# Design review: a nanobody against a Burkholderiales DUF3240 protein

The target is a DUF3240 domain-containing protein from Burkholderiales.

Target sequence: MDDSLYDCVLTLALPQALEEEALDLLLAHPQWVDGFSVVHAEGHGRLVQLPSVMEQIRGRARRCLVTVLMRHVHTPDLLQALQQTFPHPQAAWWITPLTSFGRLA

Starting nanobody, numbered sequentially along the chain: QVQLVESGGGLVQAGGSLRLSCAASGSISKILSMGWYRQAPGKQRELVAAINSQGNIYYADSVKGRFTISRDNAKNTVYLQMNSLKPGDTAVYYCNLIARAGGVLTTYWGQGTQVTVSS

Predicted starting complex, target first:
Amino acid sequence: MDDSLYDCVLTLALPQALEEEALDLLLAHPQWVDGFSVVHAEGHGRLVQLPSVMEQIRGRARRCLVTVLMRHVHTPDLLQALQQTFPHPQAAWWITPLTSFGRLA
Amino acid sequence: QVQLVESGGGLVQAGGSLRLSCAASGSISKILSMGWYRQAPGKQRELVAAINSQGNIYYADSVKGRFTISRDNAKNTVYLQMNSLKPGDTAVYYCNLIARAGGVLTTYWGQGTQVTVSS
Repeated sequence: MDDSLYDCVLTLALPQALEEEALDLLLAHPQWVDGFSVVHAEGHGRLVQLPSVMEQIRGRARRCLVTVLMRHVHTPDLLQALQQTFPHPQAAWWITPLTSFGRLA
Repeated sequence: QVQLVESGGGLVQAGGSLRLSCAASGSISKILSMGWYRQAPGKQRELVAAINSQGNIYYADSVKGRFTISRDNAKNTVYLQMNSLKPGDTAVYYCNLIARAGGVLTTYWGQGTQVTVSS
């Protein structure tokens, strides 16, 4: 993979129960995804959806954030595959531009 | 080897209906999702509808209320009922399967079936 071509970060916010399948899907598309990082978190209300839609009186939900450095040109294809596999109201994504990328070694 | 067989396309007048089907065969250990994409001439392929292993369904905004996806798990077959068809629905429709076969998660595509909606 040519690291100098990364120009965005795709972030997926998912219920923890969907983590393994989401990571498997990313691994199945090496033409778009070189790798990813996973952060485990607890989500409350407004992380990706309004609390009134999902949970009225429940506490915090276990979530994962999956971050993917990638080329923006590939994001439409990857997003369609994710949407096909995880049409879930608690699953959300966002894309941020990268100012720069580099390795320390 | 996994194979997808699509059927049900054709020519229909605006306002009409068609039902597409896609049967998956071969050594499949787990289906994660089945769905339909379409591609009109000069346009990018777009996801139209999908149903995953848990029964959750996606529809593109352009087809909501007109198209219905369903699945027969015993036959590994997905259906797309297309009602109130418009000329803008004219495209090649591709069946798509995301599944494990032999331990490997892979995306499989059908050969495509033409849907033409005349005005």

All structures and outcomes here are computed predictions, and none has been tested experimentally.

## The loop contacts at target Asp24 and Pro87

Candidate 1 makes the substitution R100L in CDR3 of the starting design, where Arg100 forms a salt bridge with target Asp24. The change is predicted to impair binding severely. The model can no longer place the nanobody with confidence. Leucine offers the carboxylate neither charge nor a hydrogen bond, which suggests that Asp24 needs a polar partner here.

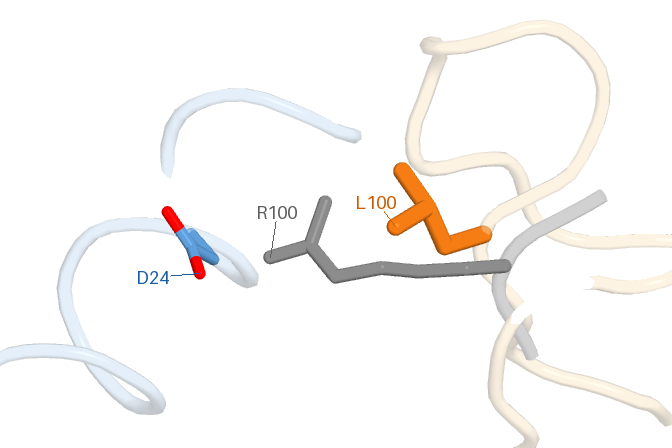
R100L beside target Asp24, with the old side chain in gray, the new one in orange and the target in blue. In every panel, a dashed line is a polar contact in that particular model; the discussion ignores those that don't recur across predictions.

Candidate 2 carries N56K in CDR2, where Asn56 rests against target Pro87. Computed binding goes up, and this design becomes the parent, the one that subsequent candidates are built on and compared with. Lys56 still lies against Pro87, and its longer aliphatic stem may suit the proline ring better. Binder Ser33 also trades its hydrogen bond to the backbone of target Gln84 for one to Thr85, so the gain may be partly indirect.

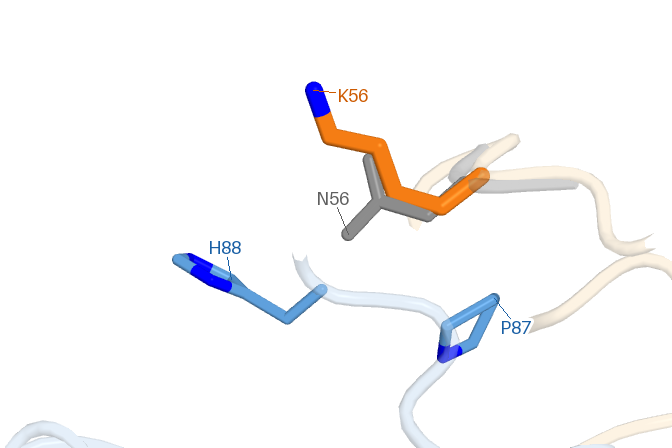
N56K with target Pro87 and His88.

## Along the target helices bearing Asp24 and Gln84

Candidate 3 introduces S33Q in CDR1. Ser33 sits against target Gln84 and Thr85 and hydrogen bonds to both. By the model, the variant is far less likely to bind than the parent. No reliable complex emerges, possibly because glutamine, though polar, is too long for the space that serine occupies.

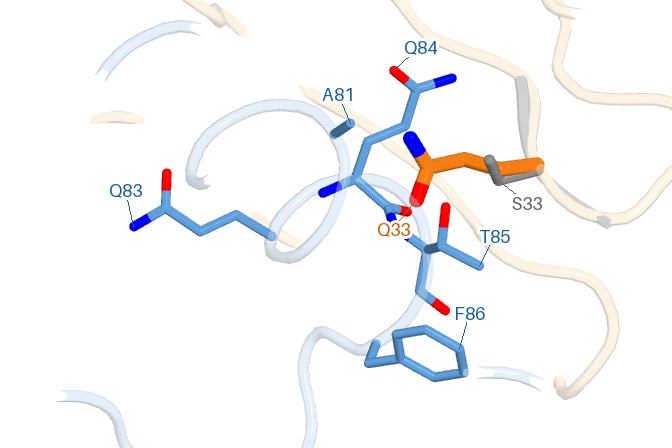
S33Q overlaid on the parent's pose, with target Ala81 and Gln83 through Phe86.

Candidate 4 tests G35N, at a CDR1 glycine that only grazes target Gln84. It is a much poorer predicted binder, and its position on the target is uncertain. A glycine with little contact need not mark spare room: asparagine may crowd Gln84 or the nanobody's own neighboring residues.

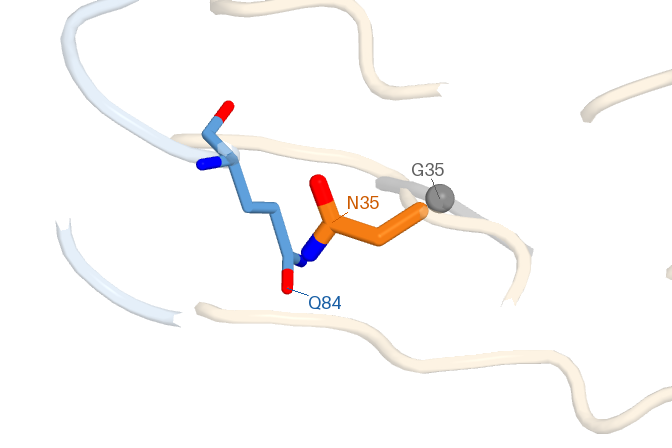
G35N overlaid on the parent's pose, next to target Gln84.

Candidate 5 applies R100Y to the CDR3 arginine that pairs with target Asp24. This is predicted to improve binding, and Tyr100 joins Lys56 in the parent. The tyrosine hydrogen bonds to Asp24 and lies against it, while binder Leu32 gains contact with target Glu21. Taken with the leucine result, this implies that a positive charge is dispensable if the side chain can still donate a hydrogen bond, with the ring probably adding useful packing.

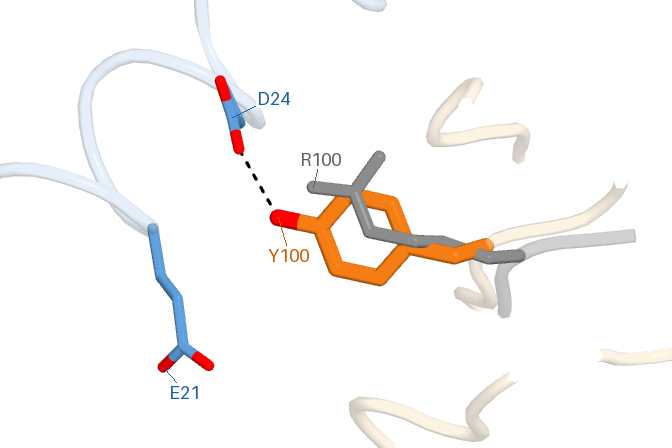
R100Y with target Glu21 and Asp24.

## CDR1 and CDR2 around target Thr85

In candidate 6, S33G removes the binder side chain that engages target Gln84 and Thr85. Computed binding goes down sharply. Gly33 makes a backbone hydrogen bond with Gln84, but its contact with Thr85 is gone. Binder Asn52 now touches target Pro87, and binder Asn96 adds packing and a backbone hydrogen bond with Gln84. These additions apparently cannot replace the fit of the serine.

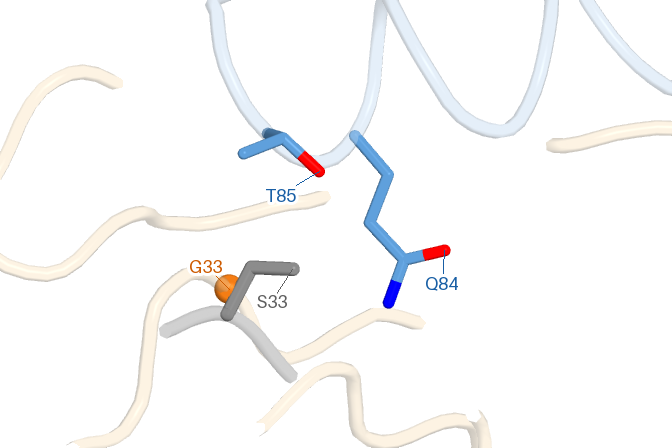
S33G with target Gln84 and Thr85.

Candidate 7, S33A, takes only the hydroxyl from that same serine beside target Gln84 and Thr85. This is predicted to diminish binding greatly, and the model finds no dependable arrangement for the pair. Alanine is unlikely to cause crowding, so the hydroxyl's hydrogen bonding is the most plausible thing missing.

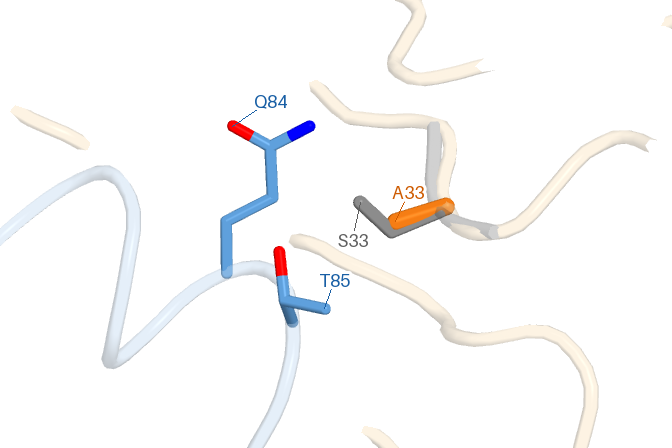
S33A overlaid on the parent's pose, with target Gln84 and Thr85.

Candidate 8 places N52W in CDR2, where Asn52 hydrogen bonds to the backbone of target Thr85. The result is a far poorer predicted binder, with no trustworthy placement. A small amide is well suited to meeting the backbone at the end of a helix, whereas an indole is probably too bulky to do so.

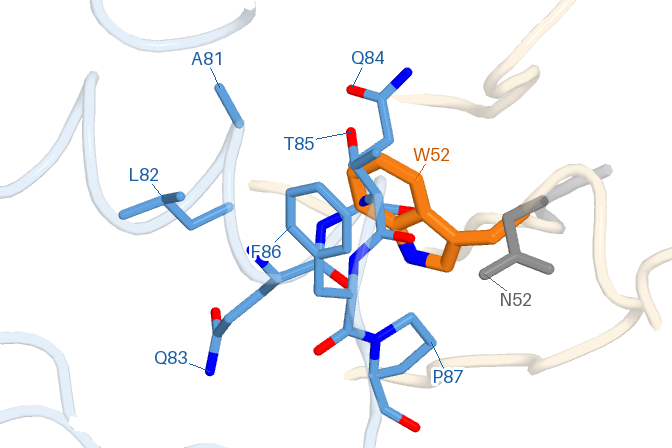
N52W overlaid on the parent's pose, with target Ala81 through Pro87.

With S33K, candidate 9 puts a long, charged side chain where the serine bonds to target Gln84 and Thr85. The model rates it much less likely to bind and does not settle on a complex. Lysine presumably overshoots the serine's partners, both of which are uncharged and cannot offer it a salt bridge.

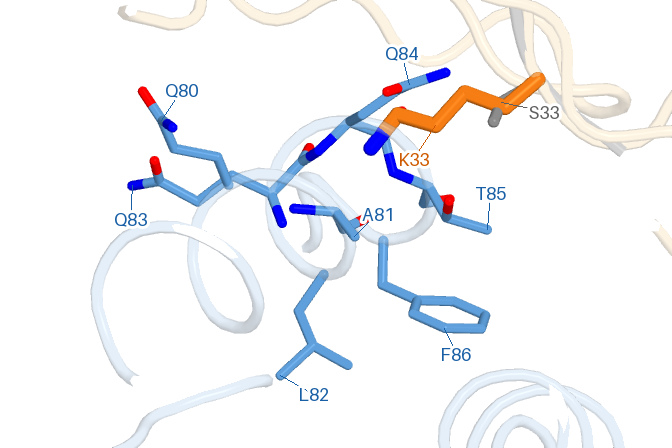
S33K overlaid on the parent's pose, with target Gln80 through Phe86.

Candidate 10 combines L32F/N52L. In the parent, Leu32 of CDR1 leans on target Glu21 and Thr85, and binder Asn52 bonds to the Thr85 backbone. The pair is predicted to impair binding heavily, leaving the interface unresolved. Leucine's side chain cannot make the asparagine's hydrogen bond, and phenylalanine adds bulk, but this candidate alone cannot separate the two effects.

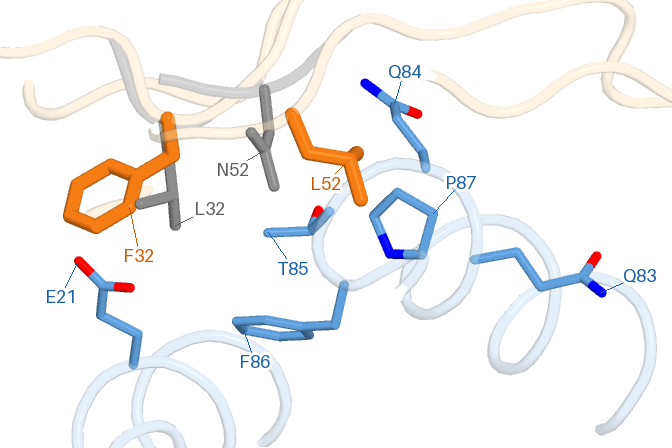
L32F/N52L overlaid on the parent's pose, with target Glu21 and Gln83 through Pro87.

Candidate 11 takes L32F by itself, changing only the leucine that touches target Glu21 and Thr85. Computed binding again goes down steeply, with no convincing complex. Phenylalanine is therefore enough to cause a large loss, perhaps because its rigid ring fits badly between those residues. The effect of N52L alone remains unknown.

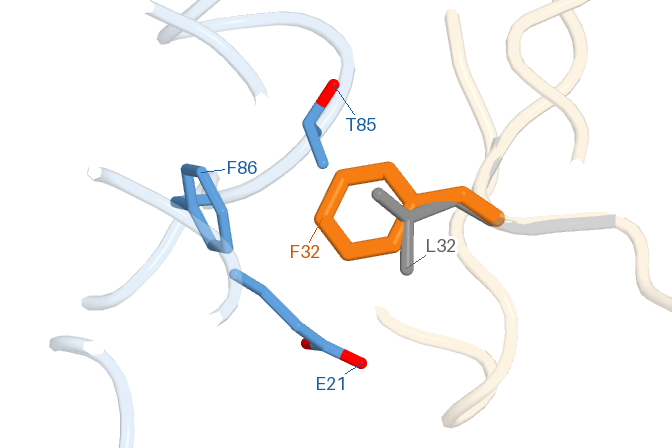
L32F overlaid on the parent's pose, with target Glu21, Thr85 and Phe86.

## The target stretch from Gln83 to His88

Candidate 12 makes Y58V in CDR2, where Tyr58 lies across target Gln83 and Pro87. It is far less likely to bind, by the model. The nanobody shifts on the target, and Val58 meets Gln84 instead. Binder Ser33 loses its hydrogen bond to Thr85, and binder Lys56 leaves Pro87. The broad aromatic side chain seems to help hold the orientation on which these other contacts depend.

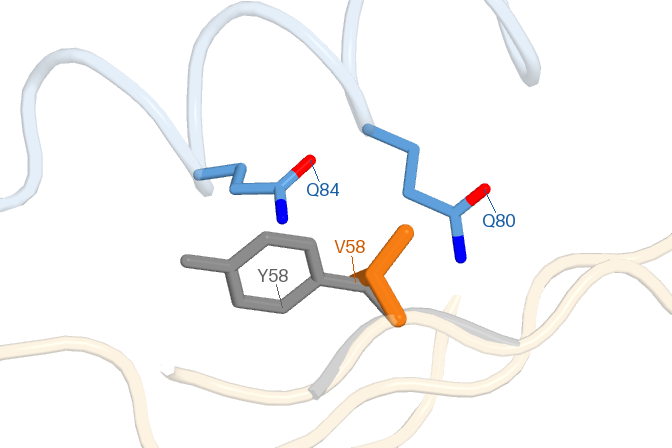
Y58V with the parent overlaid on the new pose, showing target Gln80 and Gln84.

Candidate 13 carries S33P/A50L, changing both the serine at target Gln84 and Thr85 and a CDR2 alanine that sits against Gln84. Together they are predicted to diminish binding drastically, and no contacts can be assigned with confidence. Proline removes the hydroxyl and constrains the backbone, while leucine may crowd Gln84. Either or both could be responsible.

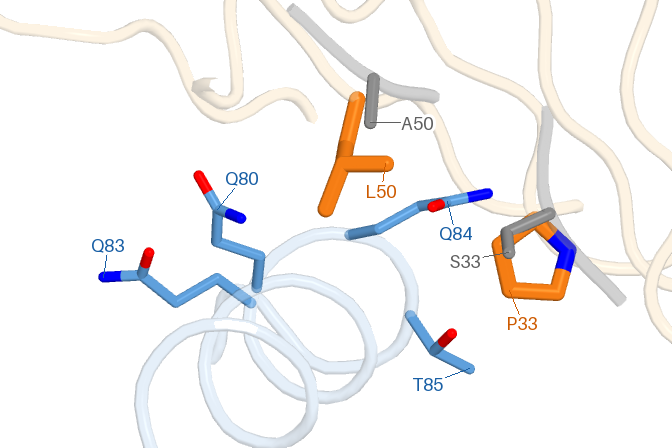
S33P/A50L overlaid on the parent's pose, with target Gln80, Gln83, Gln84 and Thr85.

Candidate 14 tests L32N/I57K. Binder Leu32 contacts target Glu21 and Thr85, whereas Ile57 in CDR2 only brushes target Pro87. This is a much poorer predicted binder than the parent. Asn32 hydrogen bonds to Glu21 and Thr85, and Lys57 stays marginal. However, the binder loses the salt bridge from Lys30 to Glu21, the bond from Ser33 to Thr85, and the contact of Lys56 with Pro87. The new amide may compete for its neighbors' partners, although a contribution from I57K cannot be excluded.

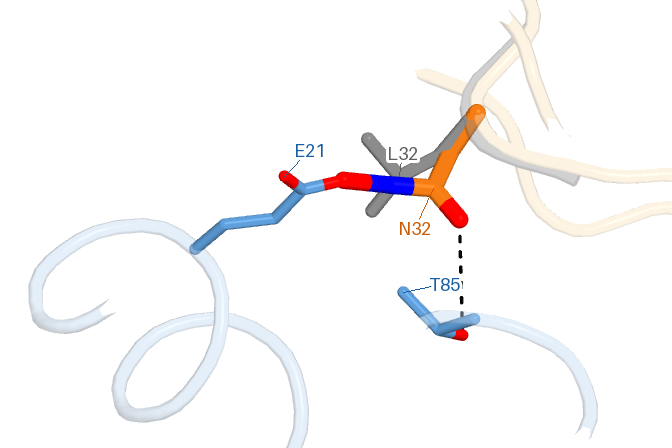
L32N with target Glu21 and Thr85.

Candidate 15, M34F/G35S, alters adjacent CDR1 residues that make only glancing contact with target Gln84. Computed binding goes down, though less steeply than in the earlier losses. Ser35 hydrogen bonds to Gln84 and presses against it, and binder Tyr37 gains packing there too. Phe34 has no lasting contact with the target, and binder Tyr58 comes away from Pro87. Position 34 usually points into a nanobody's core, so a larger residue might distort the binding face, but neither substitution is tested alone.

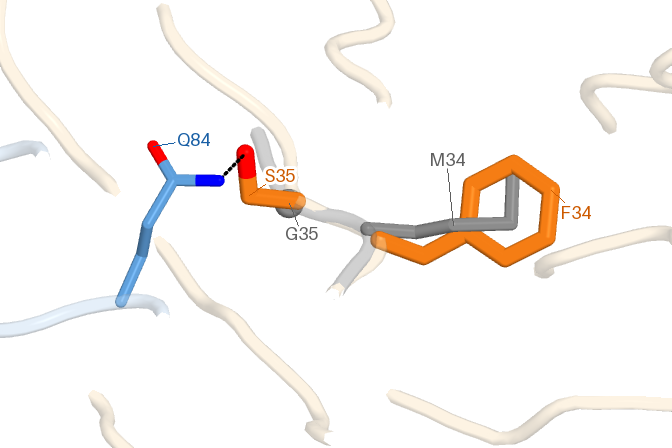
M34F/G35S with target Gln84.

Candidate 16 introduces K56L/A101S. Binder Lys56 rests on target Pro87, and Ala101 in CDR3 has no consistent contact with the target. The combination is predicted to boost binding, and both substitutions are kept. Leu56 touches target His88 as well as Pro87, while Ser101 still finds no regular partner on the target. Nonpolar packing against these rings is a plausible explanation, but the gain can be assigned only to the pair.

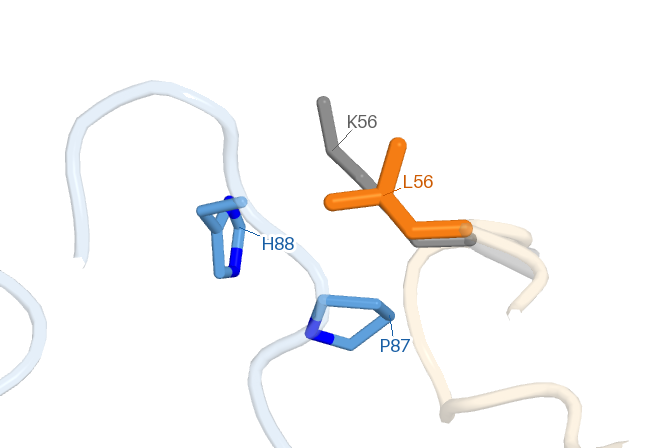
K56L with target Pro87 and His88.

## The interface as a whole

Candidate 16 is the best design overall and a far better predicted binder than the starting nanobody. It differs from the start by N56L/R100Y/A101S, and its interface is modelled with confidence.

Final sequence: QVQLVESGGGLVQAGGSLRLSCAASGSISKILSMGWYRQAPGKQRELVAAINSQGLIYYADSVKGRFTISRDNAKNTVYLQMNSLKPGDTAVYYCNLIAYSGGVLTTYWGQGTQVTVSS

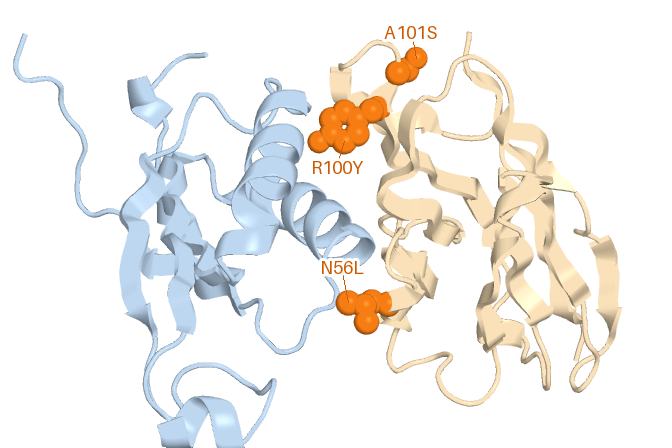
The final complex, with the target in pale blue, the binder in pale orange and the side chains that differ from the start as orange spheres.

The predictions favor a binder that closely surrounds target Gln84 and Thr85. On the binder, that means serine at 33, where smaller and larger replacements alike fare badly, and a compact hydrogen-bonding residue such as asparagine at 52. It also means keeping the aliphatic Leu32 and the small Gly35 and, on weaker evidence, Ala50. Binder Tyr37, Leu47, Asn96 and Ile98 complete the surroundings of Gln84, while Lys30, Arg45, Leu105 and Thr107 reach target Glu21, Gln80, Leu25 and His29, respectively. These supporting positions are never varied, so their preferences are unknown.

The predicted gains come from substitutions outside this center. Target Asp24 favors a residue at binder position 100 that both packs and donates a hydrogen bond, as tyrosine does. Target Pro87 and His88 appear to suit a nonpolar side chain at binder position 56, with the aromatic Tyr58 retained nearby. The predictions argue against adding bulk near Gln84 and Thr85, removing the polar partner of Asp24, or accepting new hydrogen bonds at the cost of established contacts.